Student: The target is YcfL, an outer membrane lipoprotein from Dickeya.

Target sequence: MRLFALSLIGLMLAGCSKTASLAINPAQTRVLDASVVAAGITVSEPAWRSTPTGQQVSARIHNASAHPVTVSCRFYWYDQQGLEVMPVSPVQTVVVPAYAEVDVTASRVAPSARQVRLYLFL

Starting minibinder: DDDDEPVVVVRTPADFRRFSRNYVRLIDRAEALVEAAGDAEMLALARALREMHRSGRSGSHGHREFHELFRQFQRRLRRLLQ

The two are predicted to dock like this:
């Protein structure tokens, strides 16, 4: 009797973790407007790092063109279930010089933020 | 599969449908809860999001508009799930 109960609990936990898949694919960390790519802009995968004040993410924006490009970006945060975590990080606007790179960062908005997406637009 | 691409660039209607597919799956799974809640704004958001997905919207603002509307839907959904 006890062995069957433990087996049932194990099955429920495994089923819940897999079947509770979220609408947001956690592997899709970056979304770029077509205009961003056309301007010669790419961006690295956001990297998590610990700082004395908490967790943050950073990403490197690269400009492969011969012109400076002004890029807007925004970090969105999600919990383990893929639901958005508030507050929303502000829009950042940076000028990426020709053939150069600029880093953008954002601090984790809450302890429940487990996933991040970085959106780039012009 | 294409759902696992780490970088999404939305150029064509097919790209947009691939981008938006998992969002609509969430809306579909939440359908009964949204209807039971009777939240007219959530129902309108769900309808708009499904139409954008079905039509394969593209252009400079299409996926950003979709994502903003989905954020509104998801925030309301979070209240229902609390």
């Amino acid at each position: 009797m006890r062995l069957f109960a433990l087996s049932l609990i194990g099955l429920m936990l495994a089923g819940c973790s897999k079947t509770a898949s979220l609408a947001i694919n956690p592997a899709q960390t970056r979304v770029l407007d077509a205009s961003v790519v056309a301007a010669g802009i790419t961006v690295s995968e956001p990297a998590w790092r610990s700082t004395p004040t908490g967790q943050q993410v950073s990403a490197r924006i690269h400009n492969a063109s011969a012109h400076p490009v002004t890029v807007s970006c925004r970090f969105y945060w999600y919990d383990q279930q893929g639901l958005e975590v508030m507050p929303v990080s502000p829009v950042q606007t940076v000028v990426v010089p020709a053939y150069a790179e600029v880093d953008v960062t954002a601090s984790r908005v809450a302890p429940s933020a487990r996933q991040v997406r970085l959106y780039l637009f012009l | 599969d294409d759902d696992d691409e780490p970088v999404v660039v939305v150029r064509t209607p097919a790209d947009f449908r691939r981008f938006s597919r998992n969002y609509v799956r969430l809306i579909d799974r939440a359908e009964a809860l949204v209807e039971a809640a009777g939240d007219a704004e959530m129902l309108a958001l769900a309808r708009a999001l499904r139409e954008m997905h079905r039509s394969g919207r593209s252009g400079s603002h299409g996926h950003r508009e979709f994502h903003e509307l989905f954020r509104q839907f998801q925030r309301r959904l979070r209240r229902l799930l609390q």

Tutor: Every structure and change in binding described here is predicted, not measured.

Student: In binder helix 1, F19 touches target V31, while Y23 touches target I24 and hydrogen-bonds to R117 and Y119. In helix 3, H63 meets target V31 and hydrogen-bonds to D33. Is F19Y/Y23N/H63Y likely to make the binder stickier?

Tutor: Yes, it is predicted to be stickier and becomes the incumbent. Y63 rests against target V31 and Y119, Y19 only grazes target Q28, and N23 has no steady partner. The larger ring at 63 may help, but the mutations share the credit.

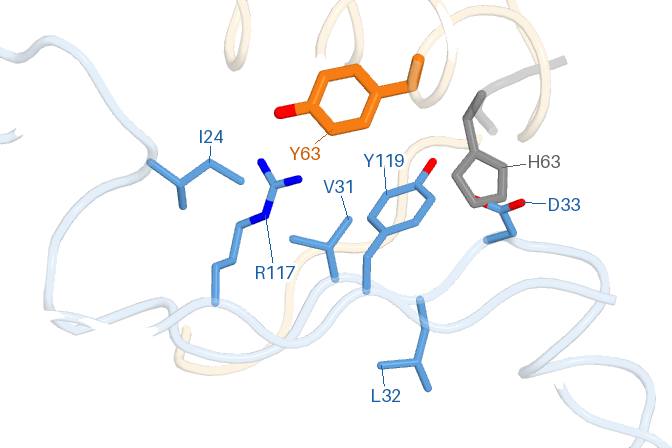
H63Y near target V31, D33 and Y119, with the old side chain gray, the new one orange and target residues blue. The close-ups each come from a single predicted structure, whose polar contacts are dashed; some don't hold up in repeat predictions, and the text doesn't count them.

Student: Q74 in helix 3 lies against target L83 and E84, hydrogen-bonding to the E84 backbone. Characterise the binding outcome of Q74M.

Tutor: Impaired binding is predicted, with no reliable bound arrangement. Methionine lacks the amide, which may be needed to hold that backbone.

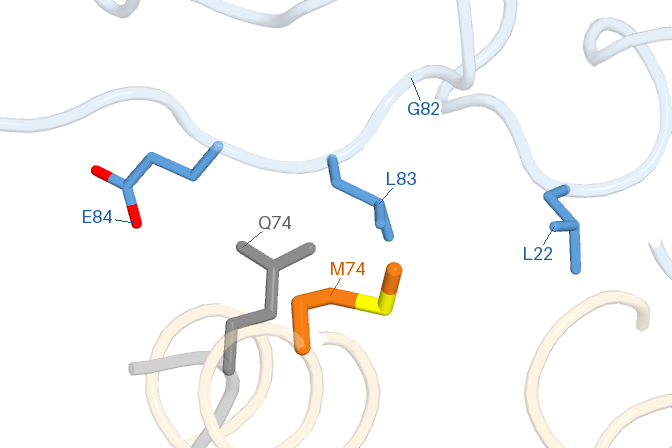
Q74M beside target G82, L83 and E84.

Student: R64 in helix 3 forms a salt bridge with target D33 and touches Y119 and F121. Binder D2, in a loop, and L81, in helix 3, have no steady contacts. Is D2P/R64K/L81F harmful or helpful to the complex?

Tutor: Harmful, by prediction. The mutant cannot be placed with confidence, so contacts cannot tell us which mutation is responsible.

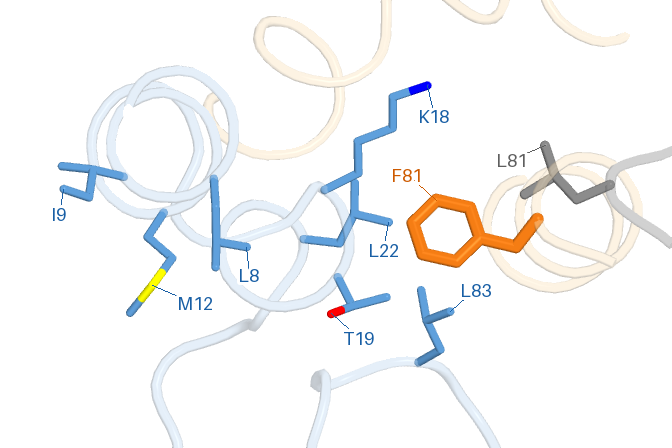
L81F with target L22 and L83.

Student: Binder loop residue E5 grazes target A27 and Q28, and V7 on the binder's strand touches target R30. Is E5K/V7I likely to make it stickier?

Tutor: No, predicted binding is about unchanged, so the incumbent stays. K5 gains a salt bridge to target E45 and a backbone hydrogen bond to R30, and I7 adds target L32. However, binder P6 loses its backbone bonds to target T29 and R30, perhaps cancelling the gains.

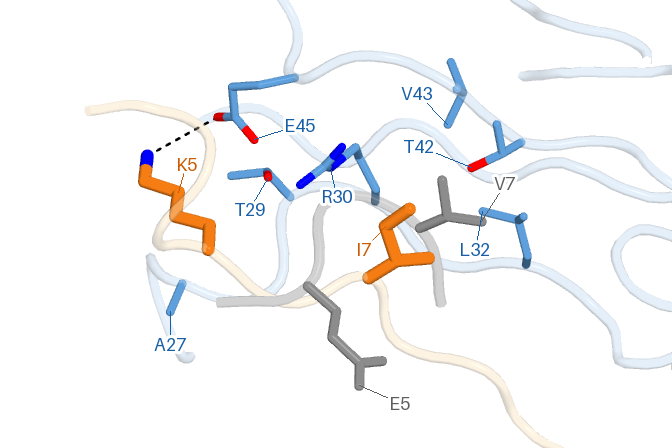
E5K/V7I near target R30, L32 and E45, with the old binder laid onto the new pose.

Student: Binder loop residue P6 pairs backbones with target T29 and R30. Strand residue V8 pairs with target R30 and L32 and touches Q28 and V31. Q74 holds target L83 and E84. How would you characterise P6A/V8I/Q74N?

Tutor: Computed binding is roughly unchanged, and the mutant is not kept. The backbone pairing survives and N74 keeps glutamine's partners, but I8 no longer rests on target Q28 or V31. Opposing effects could be hidden here.

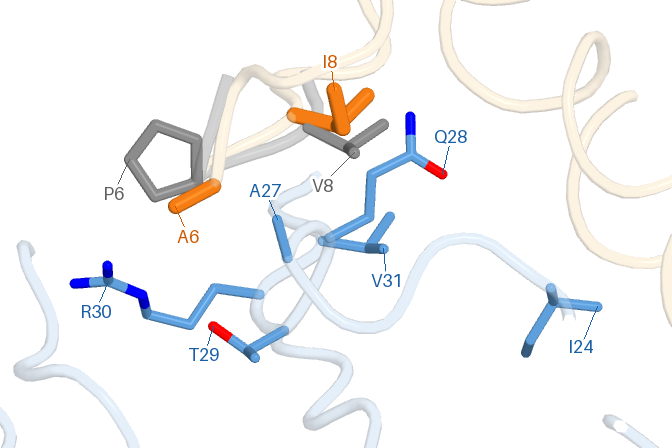
V8I and P6A along target Q28, T29, R30 and V31.

Student: Binder Y63 sits against target V31 and Y119. Is Y63Q harmful or helpful?

Tutor: Harmful, the prediction says. Q63 merely brushes target V31 and D33, suggesting that this patch prefers a broad aromatic face to a flexible polar chain.

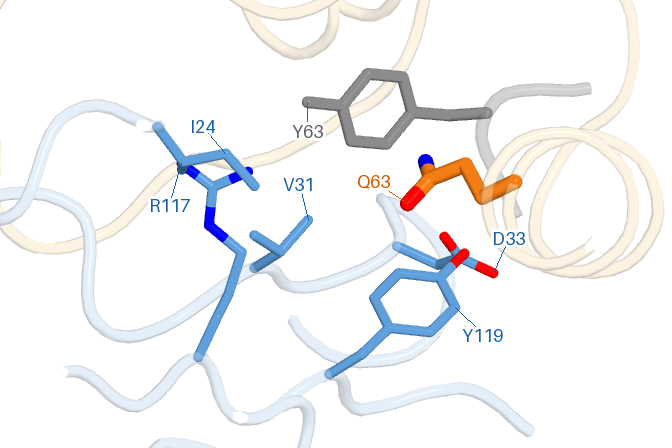
Y63Q near target V31, D33 and Y119.

Student: Strand residue V10 grazes target L32 and A34, while N22 in helix 1 has no steady contact. Is V10L/N22G likely to make the binder stickier?

Tutor: Yes, it is expected to be stickier and becomes the incumbent. L10 reaches target V31 and pairs backbones with L32, while G22 just brushes target I24. Extended strand pairing is a plausible cause, though neither mutation is tested alone.

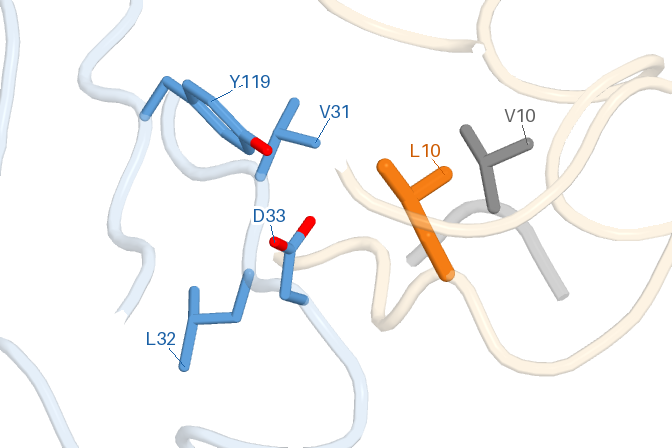
V10L beside target V31 and L32.

Student: In helix 3, F70 touches target I24, and R78 forms a salt bridge with target D79, touches L83 and bonds to the E84 backbone. Binder E5 still grazes target A27 and Q28. Characterise E5I/F70Y/R78E.

Tutor: Predicted binding is impaired. I5 stays peripheral, Y70 only skims target A23, and E78 only skims target L83 and E84. Putting a negative charge near target D79 and E84 probably hurts, although the lost packing at 70 may also matter.

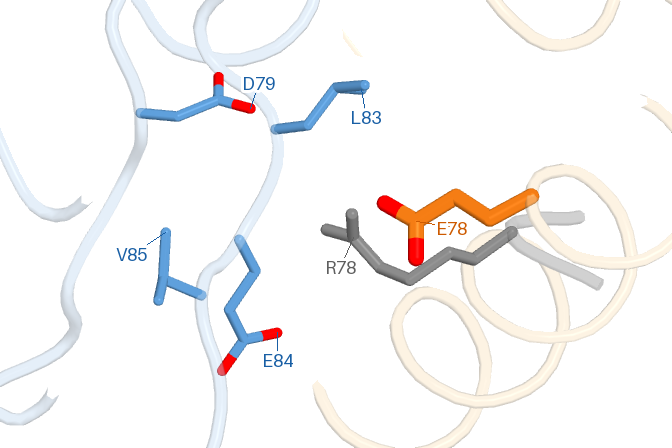
R78E near target D79, L83 and E84.

Student: L26 in helix 1 scarcely reaches target L83. Does L26F harm or help the complex?

Tutor: It is predicted to help, and this mutant becomes the incumbent. F26 nestles among target L22, I24, G82 and L83. Its ring seems to fill a largely hydrophobic space that leucine leaves open.

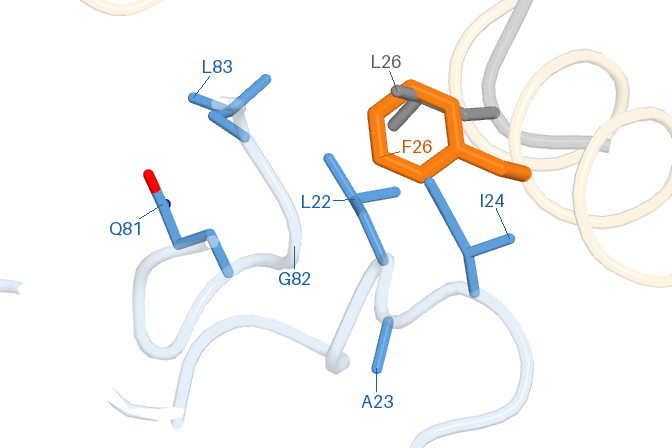
L26F among target L22, I24, G82 and L83.

Student: Binder E5 lightly touches target A27 and Q28, R18 in helix 1 grazes target Q28, and L81 grazes target L22, Q81 and L83. Is E5Q/R18P/L81H likely to be stickier?

Tutor: No, it is predicted to be far less sticky, and no dependable complex emerges. Proline may disrupt helix 1, but its effect cannot be separated from the others.

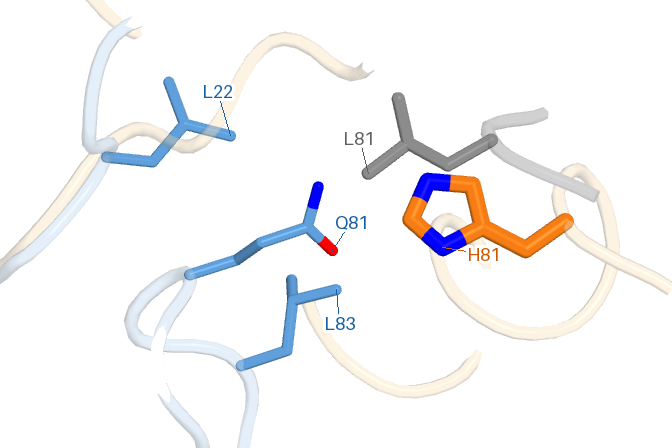
L81H near target L22, Q81 and L83, with the mutant laid onto the earlier design's pose.

Student: Binder R64 now rests on target F121. What is the binding outcome of R64Y?

Tutor: Impaired binding, as modelled. Y64 touches target R74, Y119 and F121, and contacts appear elsewhere, but binder F26 loses target I24. The binder may shift at the expense of a more useful contact.

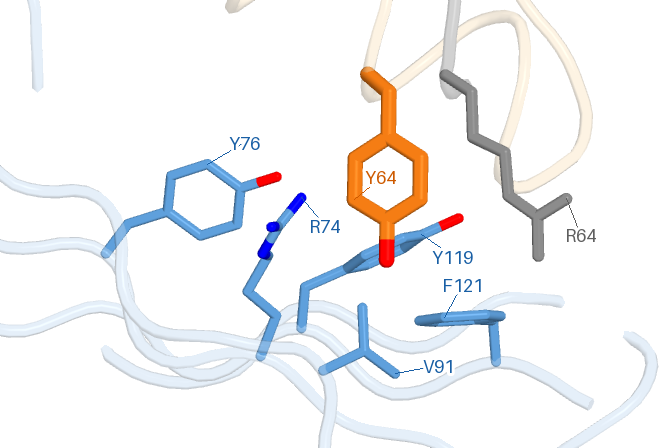
R64Y near target R74, Y119 and F121.

Student: Binder L10 touches target V31 and pairs with the L32 backbone. Is L10F harmful or helpful?

Tutor: Harmful, by prediction. F10 keeps both interactions, while binder R29 loses target L22 and binder V8 and Y19 gain contacts. These mixed changes do not clearly explain the result.

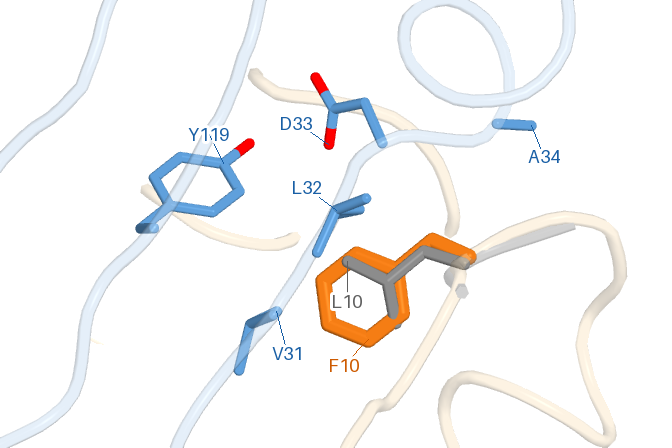
L10F beside target V31 and L32.

Student: Binder V7 leans on target R30. Would V7T make the binder stickier?

Tutor: No, it is expected to be less sticky. T7 keeps the contact and even hydrogen-bonds to target R30. That bond may not repay the cost of taking a hydroxyl out of water.

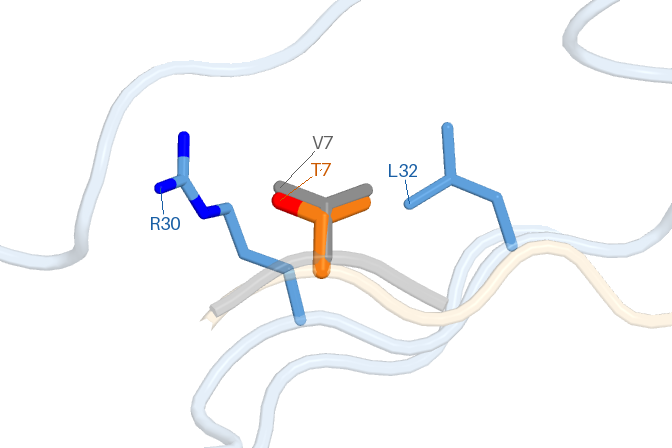
V7T beside target R30 and L32.

Student: Binder Q74 now bonds to the backbones of target G82 and E84 and touches L83. Characterise the outcome of Q74H.

Tutor: Greatly impaired binding is predicted. H74 keeps target L83 but loses the hydrogen bonds, and binder F26 and R29 lose contacts too. The rigid ring probably cannot reproduce the amide's geometry.

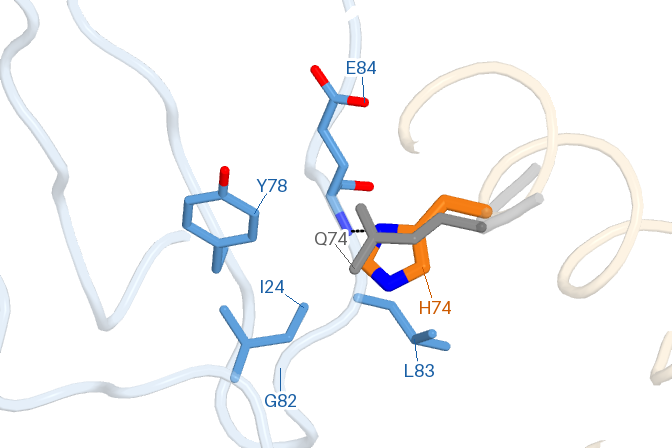
Q74H beside target G82, L83 and E84.

Student: Back at binder V7, against target R30, is V7W harmful or helpful?

Tutor: Harmful, as computed. W7 also reaches target L32 and T42, but binder R29 loses target L22. Extra bulk on the strand may unsettle the fit elsewhere.

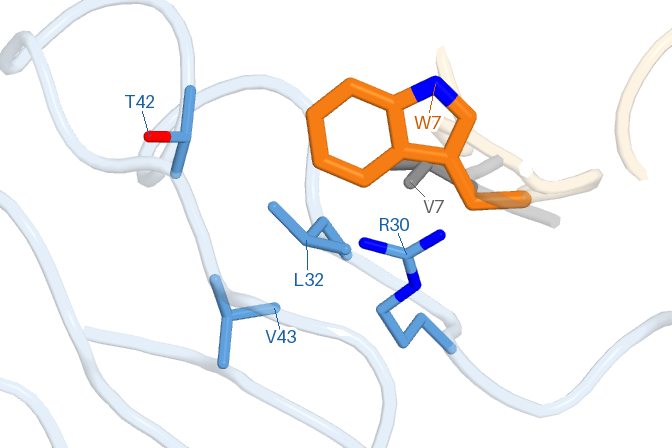
V7W near target R30, L32 and T42.

Student: Binder Q74 still holds the target loop from G82 to E84. Is Q74N alone likely to make the binder stickier?

Tutor: Yes, it is predicted to be far stickier and becomes the incumbent. N74 keeps the backbone bonds and lies against target E84 as well as L83. The shorter amide may fit more snugly, with less flexibility to lose. Its earlier neutral showing came alongside P6A/V8I in a different incumbent, and either difference could have masked a benefit.

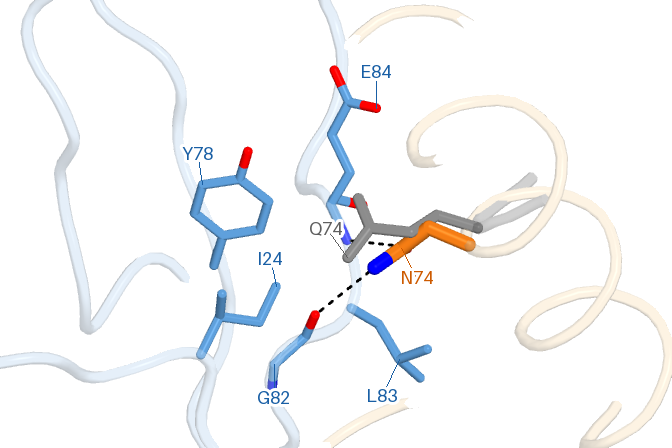
Q74N beside target G82, L83 and E84.

Student: R29 in helix 1 lies against target L22. How would you characterise R29V?

Tutor: Predicted binding is greatly impaired, with no trustworthy placement of the binder. Valine is shorter and less suited to helices, so it may cost both reach and helix stability.

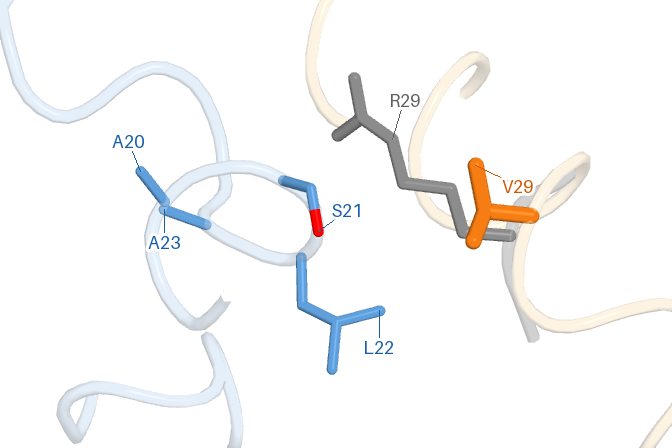
R29V near target S21 and L22, with the mutant laid onto the earlier design's pose.

Student: Binder V8 touches target Q28 and pairs with R30 and L32. Y19 now touches target V31 and R117, and Y63 touches target V31 and Y119. Is V8I/Y19L/Y63V harmful or helpful?

Tutor: Very harmful, by prediction. I8 keeps its contacts, but L19 loses target R117 and V63 loses target V31. Removing the rings probably thins the packing despite gains elsewhere, though no single mutation can be blamed.

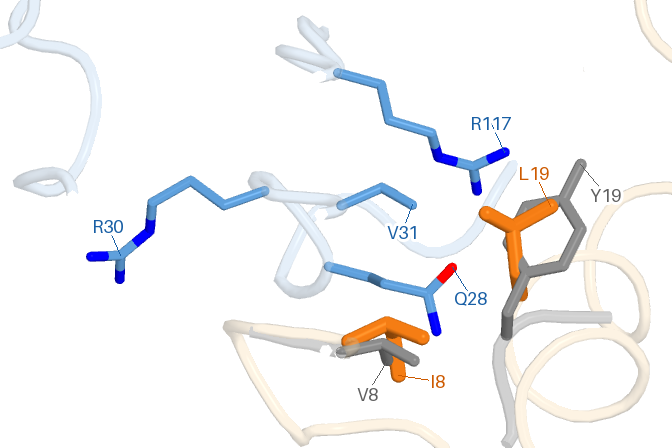
V8I and Y19L near target Q28, R30, V31 and R117.

Student: Which design is best overall?

Tutor: The incumbent carrying V10L/F19Y/N22G/Y23N/L26F/H63Y/Q74N. It is predicted to bind far better than the start, with a confidently modelled interface.

Final sequence: DDDDEPVVVLRTPADFRRYSRGNVRFIDRAEALVEAAGDAEMLALARALREMHRSGRSGSHGYREFHELFRQFNRRLRRLLQ

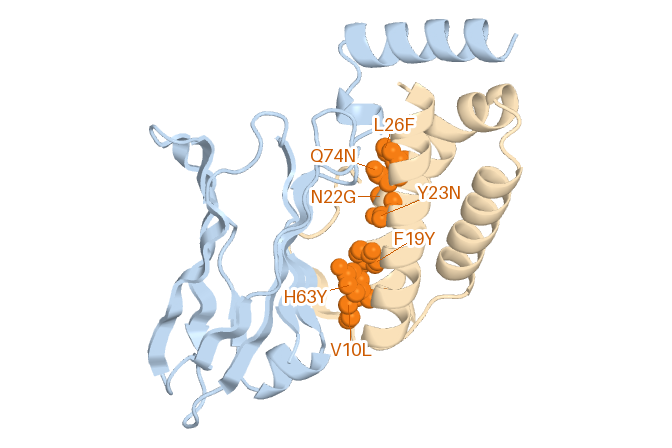
The final complex, with the target pale blue, the binder pale orange and side chains that differ from the start as orange spheres.

Student: What does this target want from a binder?

Tutor: The predictions favor backbone pairing through binder positions 6, 8 and 10 along target T29 to L32, with modest aliphatic side chains: valine at 7 and leucine at 10. They favor aromatics beside that strand, with Y63 and possibly Y19 over target V31, and F26 against target L22, I24 and G82.

The target loop from D79 to E84 appears to suit a short amide at binder 74 to bond to its backbone, and arginine at 78 to complement its charge. Arginine is also worth keeping at binder 29 and 64.

The predictions disfavor threonine or tryptophan at 7, phenylalanine at 10, valine at 29, glutamine at 63, tyrosine at 64, and methionine or histidine at 74. Proline at 18 and glutamate at 78 are suspect, though seen only in combinations. Added contacts alone do not ensure better predicted binding.